Designing a nanobody against a helix-turn-helix protein

The target was a protein containing a helix-turn-helix DNA-binding domain. The site combined a patch of beta strands with nearby loops and a helix near the N-terminus.

Target sequence: MTNNNADNFYIERAKWLDYVHARRDFTHAEFRVAYFIVSKINPTDDCMWYSVKRIAKETPASLATVEKTIAKLDACRLILIGKRKIGRQTLDTYAFRMPLDAEDQAFKAEKKKRKKTGGRKRRVSKSEIRRVSKNET

Starting nanobody: QVKLEESGGGLVQAGRSLRLSCAASEHLSSFNYMGWFRQAPGKERESVAVISNNDYIISYADSVKGRFTISRDNAKKTLYLQMNSLKPEDTAVYYCAATRSAGGRFDSWGQGTQVTVSS

Modelled complex:
């Protein structure tokens, strides 16, 4: 029996990329950052550990955009963030992960709450969102 | 088929500790990832802690960082969750889960163990 870990890795990475690509809540720059992160994961290590500065250098995204993208991916349960001592340094590690449907729904519900409370920069489309107005406190 | 069986749940006062165990029917090195998930009353199931086979990834939900520790004992085929400084909001059914898949697509689940934290 051959061990299919390498084949499974590439299949699962492709599914992950398709999922993130299809989401409407990632910008083009954020997708390019997400793509870069998972492109540097290999089947042997199942994670990558490039610094945020290195990721920003290798993408057309600012350091701030890279940081926000990583935080967004984590909040969506699309990455796992760990730590590993590599040489003399302790570095953040990143692996891709598909969220449970329930985790994805919880993130979307929380994002709607933030958008409702802080959405002054752009109008919420009346035709799309049935807003539940409440929360006087 | 892999079997996962949780134990160690119970009723505990806030501020106290519990240690959950998950016995696996096969060697833990056969999984890319193992983890603990929980489902509180009226809420959706969520990840609590995930560990990779090679230890490069040990990830926690923000709500449990600094209080919970995931670990494993390969010789005993057992995954652990040490839960310290328990809070009433930690009340949930806790599930052990595992996957052989990259990308953490958890497809093997235990039956769950109840943890209840009283004020």
């Amino acid at each position: 029996m051959t061990n299919n870990n390498a084949d499974n890795f590439y299949i699962e990475r492709a599914k992950w990329l398709d999922y993130v690509h299809a989401r409407r809540d990632f910008t083009h720059a954020e997708f390019r950052v997400a793509y870069f992160i998972v492109s540097k994961i290999n089947p042997t290590d199942d994670c990558m550990w490039y610094s945020v500065k290195r990721i920003a250098k290798e993408t057309p995204a600012s350091l701030a955009t890279v940081e926000k993208t990583i935080a967004k991916l984590d909040a969506c349960r699309l990455i796992l963030i760990g730590k590993r001592k590599i040489g003399r340094q302790t570095l953040d590690t990143y692996a891709f992960r598909m969220p449970l449907d329930a985790e994805d729904q919880a993130f979307k519900a929380e994002k709607k709450k933030r958008k409702k409370t802080g959405g002054r920069k752009r109008r919420v489309s009346k035709s799309e969102i049935r807003r539940v107005s409440k929360n006087e406190t | 088929q892999v079997k996962l069986e949780e134990s160690g749940g119970g009723l505990v006062q806030a501020g106290r500790s519990l240690r959950l165990s998950c016995a696996a029917s096969e060697h833990l090195s056969s999984f890319n990832y193992m983890g603990w998930f929980r489902q509180a009353p009226g809420k959706e199931r969520e990840s609590v802690a995930v560990i990779s086979n090679n230890d490069y990834i040990i990830s926690y939900a923000d709500s449990v960082k600094g209080r919970f520790t995931i670990s494993r004992d390969n010789a005993k085929k057992t995954l652990y969750l040490q839960m310290n400084s328990l809070k009433p909001e930690d009340t949930a059914v806790y599930y052990c889960a595992a996957t052989r898949s990259a990308g953490g697509r958890f497809d093997s689940w235990g039956q769950g163990t109840q943890v209840t934290v009283s004020s």

All structures and binding outcomes here came from computed predictions of the interface, and none was measured. Both chains are numbered sequentially, without an antibody numbering scheme.

Initially, the nanobody's CDR2 lay against the strands around target Leu80 and Thr93, CDR1 met target Asp46, and CDR3 reached target Phe9 and Met98. Each design was built on, and compared with, the current lead, the best one so far.

The first design, Asn54→Trp in CDR2, was predicted to fall far short of the starting nanobody. Asn54 had hydrogen-bonded to the backbone of target Asp45. The variant had no reliable pose, so it is only an inference that the bulky indole could not replace that small polar group.

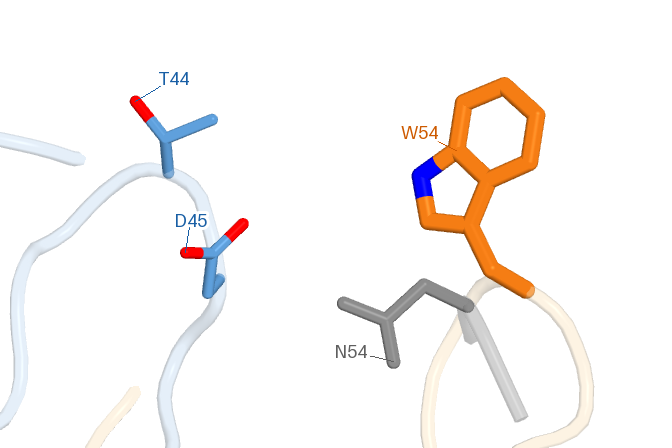
Asn54→Trp overlaid on the earlier pose beside target Thr44 and Asp45, with the old side chain gray, the new orange and target residues blue. Only one of the repeated predictions is pictured each time, with dashes for its possible hydrogen bonds; some don't hold up in repeat predictions, and the text doesn't count them.

Asn54→Tyr, Ser101→His and Gly103→Phe together amounted to a large downgrade in predicted binding. Previously, Asn54 had bonded to the target's Asp45 backbone, Gly103 to its Met98 backbone, and Ser101 had grazed its Asn8 and Glu12. Again no dependable pose emerged, leaving the responsible edit unidentified.

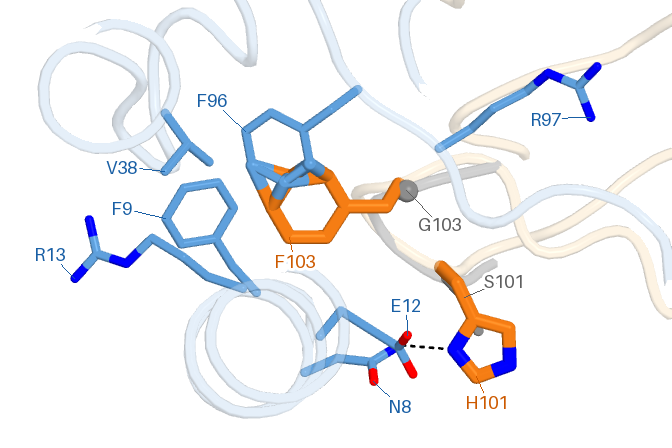
Gly103→Phe and Ser101→His near target Asn8, Phe9, Glu12 and Phe96.

For Gly104→Ala in CDR3, the computed consequence was a gain in binding. Glycine had only skimmed target residues 96 to 98, whereas alanine packed against target Arg97. The methyl probably added a little buried surface and may have stiffened the loop. This became the current lead.

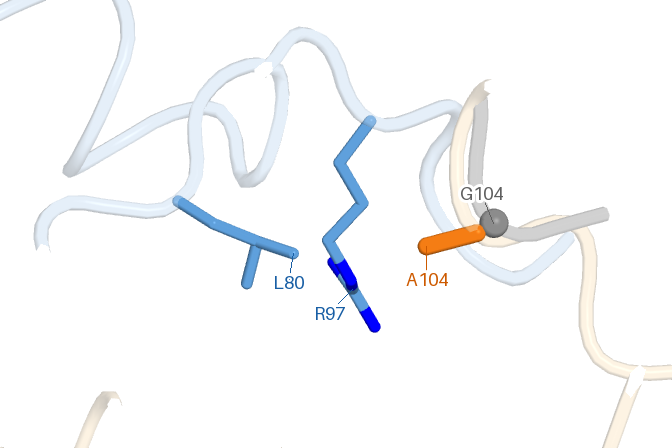
Gly104→Ala with target Leu80 and Arg97.

There was reason to expect much weaker binding from Ile57→Phe, Ile58→Val and Ser101→Pro. Phe57 kept the isoleucine's contacts and added target Ile81 and Gly82, Val58 gained a backbone bond to target Lys83, and Pro101 remained peripheral. But the pose shifted, breaking the hydrogen bonds from binder Tyr33 and Asn54 to the target's Asp45–Asp46 loop. Those losses apparently outweighed the new contacts.

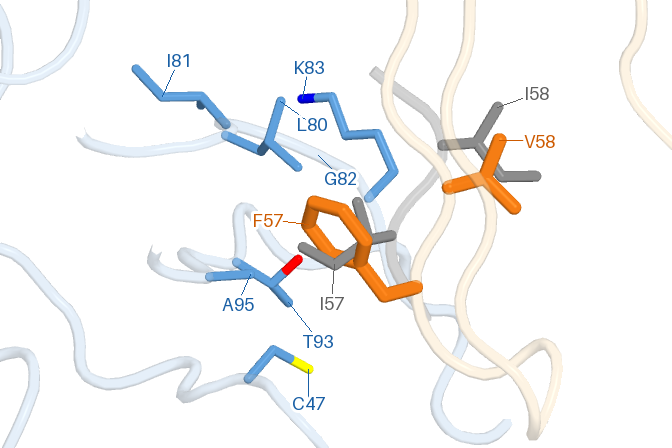
Ile57→Phe and Ile58→Val against target Cys47, Leu80, Gly82 and Lys83.

The design with Asn32→Ile, Ile57→Leu and Ala102→Ser outperformed the current lead in predicted binding. Ile32 packed on target Asp46, which asparagine had hardly reached. Leu57 traded target Cys47 and Thr93 for Gly82, and its neighbor Ile58 formed a backbone bond with target Lys83. Ser102 kept the alanine's contacts, while its hydroxyl bonded to target Asp46 and it gained packing on target Glu12 and Phe96. Framework contacts with target Leu100 were lost. All three edits were carried forward, their contributions unresolved.

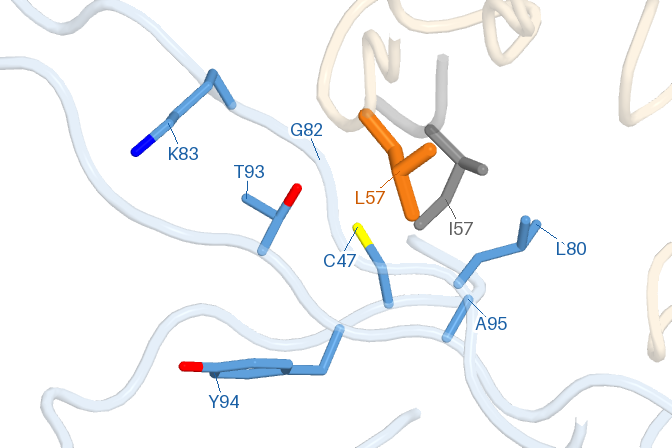
Ile57→Leu among target Leu80, Gly82, Thr93 and Ala95.

Asn54→His was a downgrade to modelled binding. Histidine exchanged the bond to the target's Asp45 backbone for bonds to its Thr44 backbone and Asp46. The nanobody shifted, and its Tyr33 lost hold of target Asp46. As with tryptophan, a larger side chain seemed to suit this loop less well than asparagine.

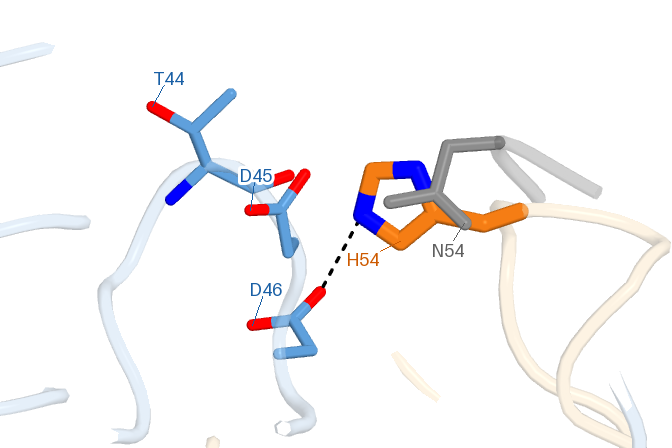
Asn54→His beside target Thr44, Asp45 and Asp46.

Combining Tyr33→Phe, Asp55→Glu and Leu57→Val brought a large loss in predicted binding. Without a hydroxyl, Phe33 made neither of the tyrosine's hydrogen bonds to target Asp46, though it still touched target Leu80. The shorter Val57 reached only target Cys47, giving up the strand patch, and Glu55 lost a marginal contact with target Lys83 and Arg84. Either of the first two losses could plausibly explain the drop.

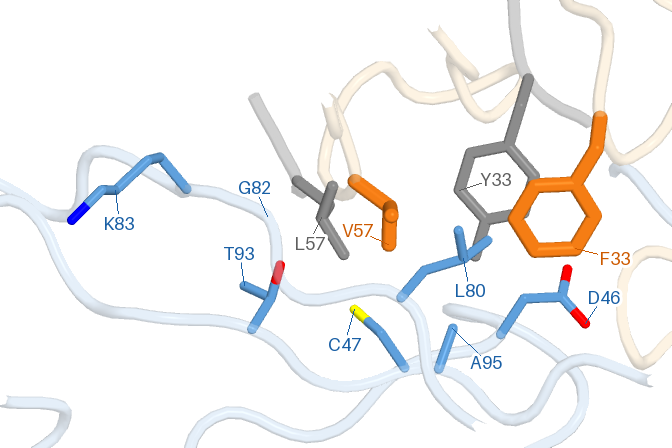
Leu57→Val and Tyr33→Phe near target Asp46, Cys47, Leu80 and Ala95.

Asn53→Arg, Asp55→Glu and Ser102→Trp were expected to strengthen binding. Asn53 had made no lasting contact, but arginine reached far enough to form a salt bridge with target Asp46, bond to its Pro43 backbone and touch its Thr2. Trp102 kept a hydrogen bond to target Asp46 and spread over a broader pocket than serine, lined by target Asn3, Asn8, Phe9, Pro43 and Phe96. Binder residues 101 to 103 all bonded to target Glu12, while Tyr33 released target Asp46 and Glu55 stayed marginal. Charge pairing and aromatic burial probably both helped, and the trio became the current lead.

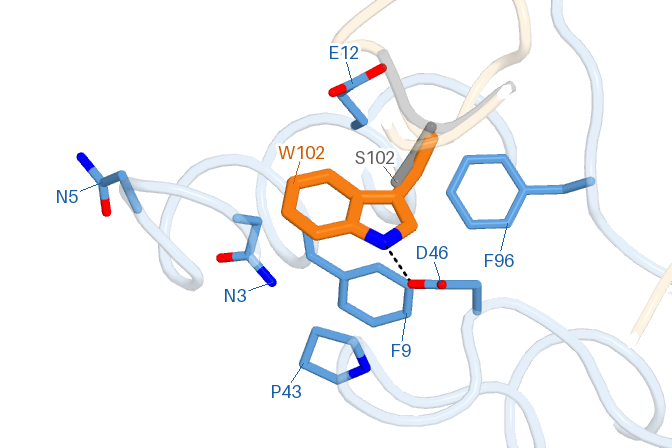
Ser102→Trp among target Asn3, Phe9, Glu12, Pro43, Asp46 and Phe96.

The Ile32→Leu variant underperformed the current lead in computed binding. Leucine only brushed target Asp46, where isoleucine had packed. The pose moved, and binder Trp102 lost its hydrogen bonds to target Glu12 and Asp46. Since the two side chains are isomers, shape seemed to matter more than hydrophobicity.

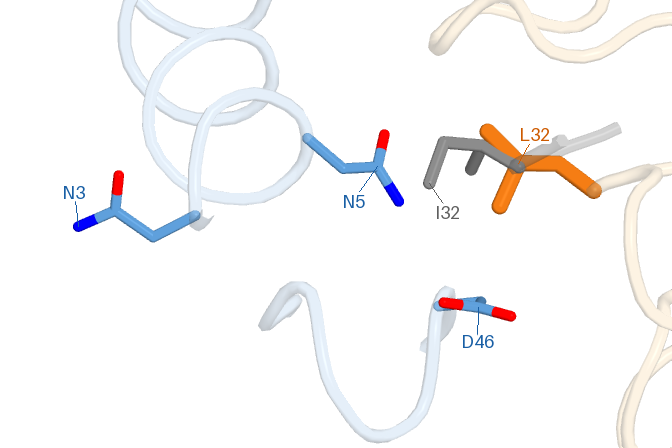
Ile32→Leu beside target Asn3, Asn5 and Asp46.

Gly103→Tyr was a neutral edit for predicted binding and was not kept. The backbone bond to target Met98 survived, and the ring added packing on target Glu12, Phe96 and Met98, although binder Ile32 lost its contact with target Asp46. There was evidently room for a ring, suggesting that bulk at 103 alone had not sunk the earlier phenylalanine design.

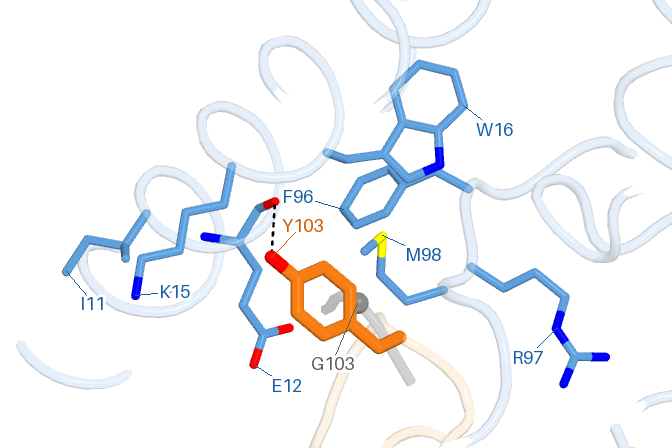
Gly103→Tyr near target Glu12, Phe96 and Met98.

With Ile32→Ser, Leu57→Phe and Trp102→Ser, the modelled result was a large loss of binding. Ser32 no longer reached target Asp46, and Ser102 held only target Asn8 and Phe9. Phe57 kept the leucine's contacts and added target Ala95, but the pose shifted and binder Arg53 lost its salt bridge. Emptying the pocket was a likely contributor.

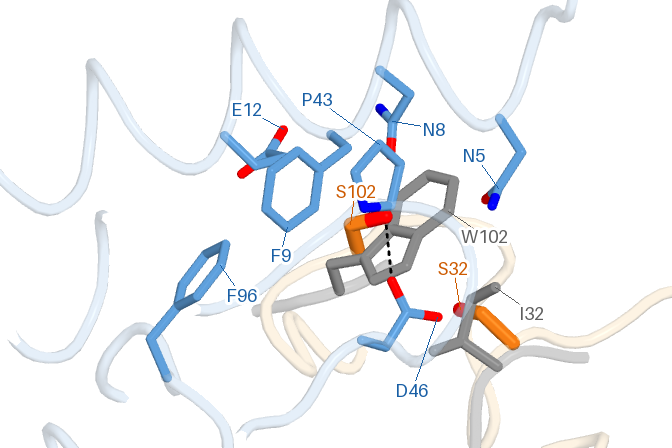
Trp102→Ser and Ile32→Ser with target Asn8, Phe9, Asp46 and Phe96.

Weaker binding was expected from Ser30→His, Val50→Ile and Arg100→Asn. Position 30 made no lasting contact either way, position 100 stayed peripheral, and Ile50 packed on target Leu80, which valine had only grazed. The pose shifted and binder Trp102 lost its backbone bond to target Glu12, but the contacts did not reveal which edit caused this.

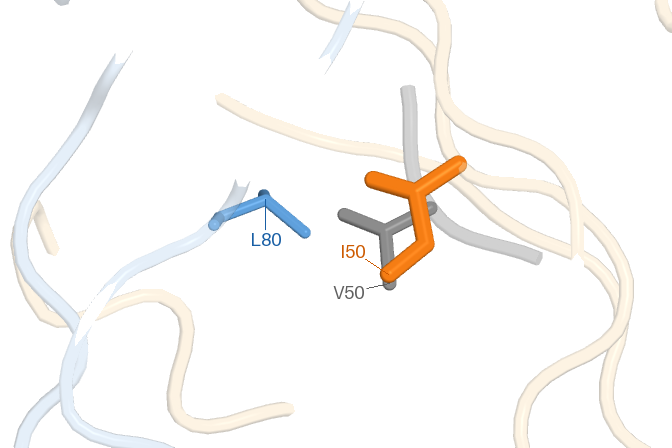
Val50→Ile beside target Leu80.

The design with Val50→Leu, Ser59→Thr and Arg105→Lys roughly matched the current lead in predicted binding and was not adopted. Leu50 gained packing on target Leu80, and Thr59 preserved the serine's bond to the target's Ile81 backbone. Lys105 still lay on target Met98 but lacked the arginine's salt bridge to target Asp101. These changes may have been minor, or may have cancelled.

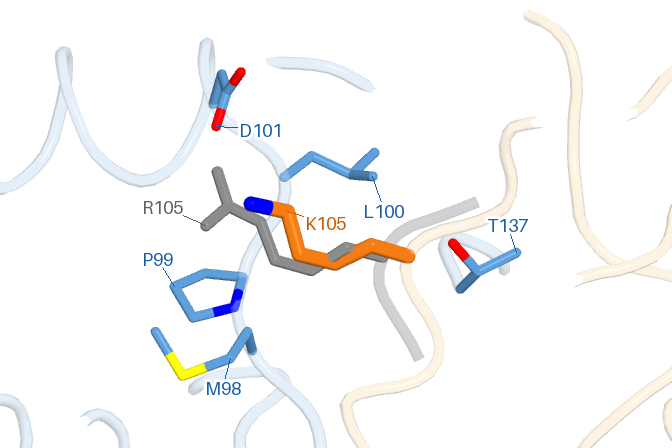
Arg105→Lys near target Met98 and Asp101.

Ile32→Asn, Leu57→Ile and Trp102→Ala, which restored three starting residues, were a large downgrade to computed binding. Asn32 left target Asp46 to bond with target Asn5, and Ile57 lost target Gly82 while gaining Tyr94 and Ala95. Ala102 touched only target Asn8, Phe9 and Glu12, too small to fill the pocket. The pose shifted, and the backbone bond from binder Ile58 to target Lys83 broke. Keeping Arg53 was evidently not enough.

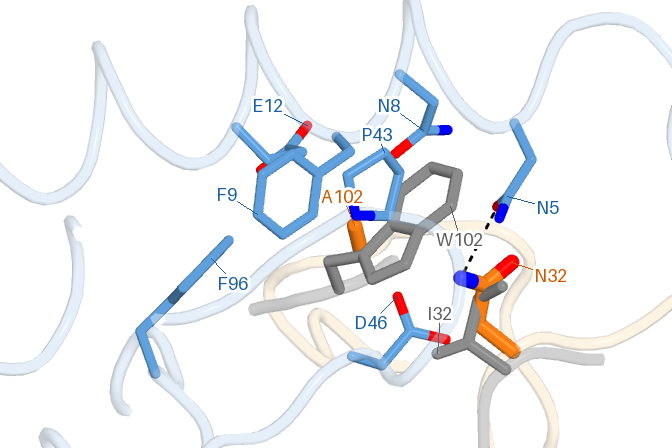
Trp102→Ala and Ile32→Asn with target Asn5, Asn8, Phe9, Glu12 and Asp46.

For Asn54→Ile, Tyr56→Ala and Ser59→Thr, the prediction was a large loss of binding. Ile54 touched target Asp45 but could not replace the asparagine's hydrogen bond. Tyr56 had packed on target Asp45, Trp49 and Arg84 and bonded through its backbone to target Thr93; alanine retained only Arg84. Thr59 again kept its bond, so positions 54 and 56 were the likelier causes.

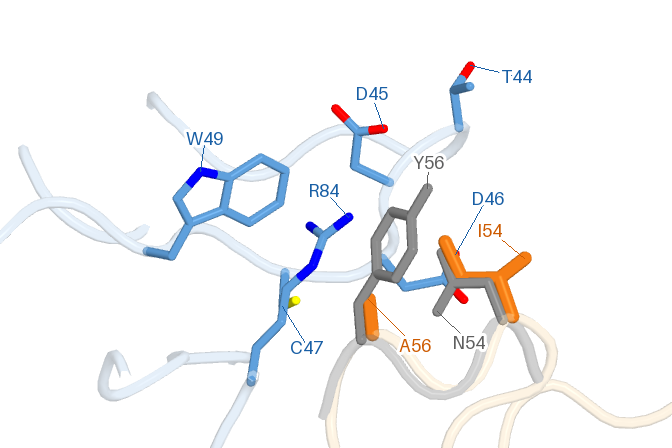
Tyr56→Ala and Asn54→Ile near target Asp45, Trp49 and Arg84.

Gly103→Ser was expected to leave binding about the same, and the current lead stood. Serine preserved both backbone bonds, to target Glu12 and Met98, and added a side-chain bond to the former and packing on the latter. As with tyrosine, the main chain seemed to do the useful work.

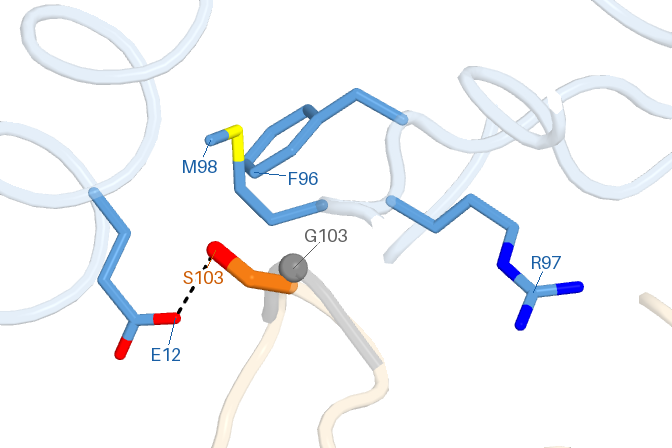
Gly103→Ser beside target Glu12 and Met98.

The best design overall carried Asn32→Ile, Asn53→Arg, Asp55→Glu, Ile57→Leu, Ala102→Trp and Gly104→Ala. Its interface was confidently modelled, and it was predicted to bind far better than the starting nanobody.

Final nanobody: QVKLEESGGGLVQAGRSLRLSCAASEHLSSFIYMGWFRQAPGKERESVAVISRNEYLISYADSVKGRFTISRDNAKKTLYLQMNSLKPEDTAVYYCAATRSWGARFDSWGQGTQVTVSS

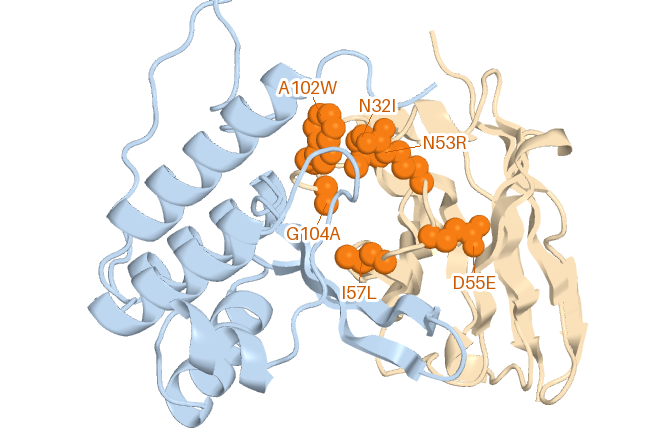
The final complex, with the target pale blue, the nanobody pale orange and side chains differing from the start as orange spheres.

For this target, the predictions favor a binder that engages the acidic Asp45–Asp46 loop, the strands around Leu80 and the pocket by Phe9 and Phe96. At the loop, they favor beta-branched isoleucine at binder position 32, a long cation at 53 and a small amide at 54. Along the strands, they favor tyrosines at 33 and 56 and leucine at 57, with backbone pairing at 58. In CDR3, they favor a large aromatic at 102 and alanine at 104, while 103 accepts glycine, serine or tyrosine. Only the preferences at 32, 54, 103 and 104 rest on single edits; the others are inferred from combinations. The predictions argue against bulk at 54, shrinking 56 or 102, phenylalanine or valine at 57, and extra contacts bought by displacing the hydrogen bonds to target Asp45, Asp46 and Glu12.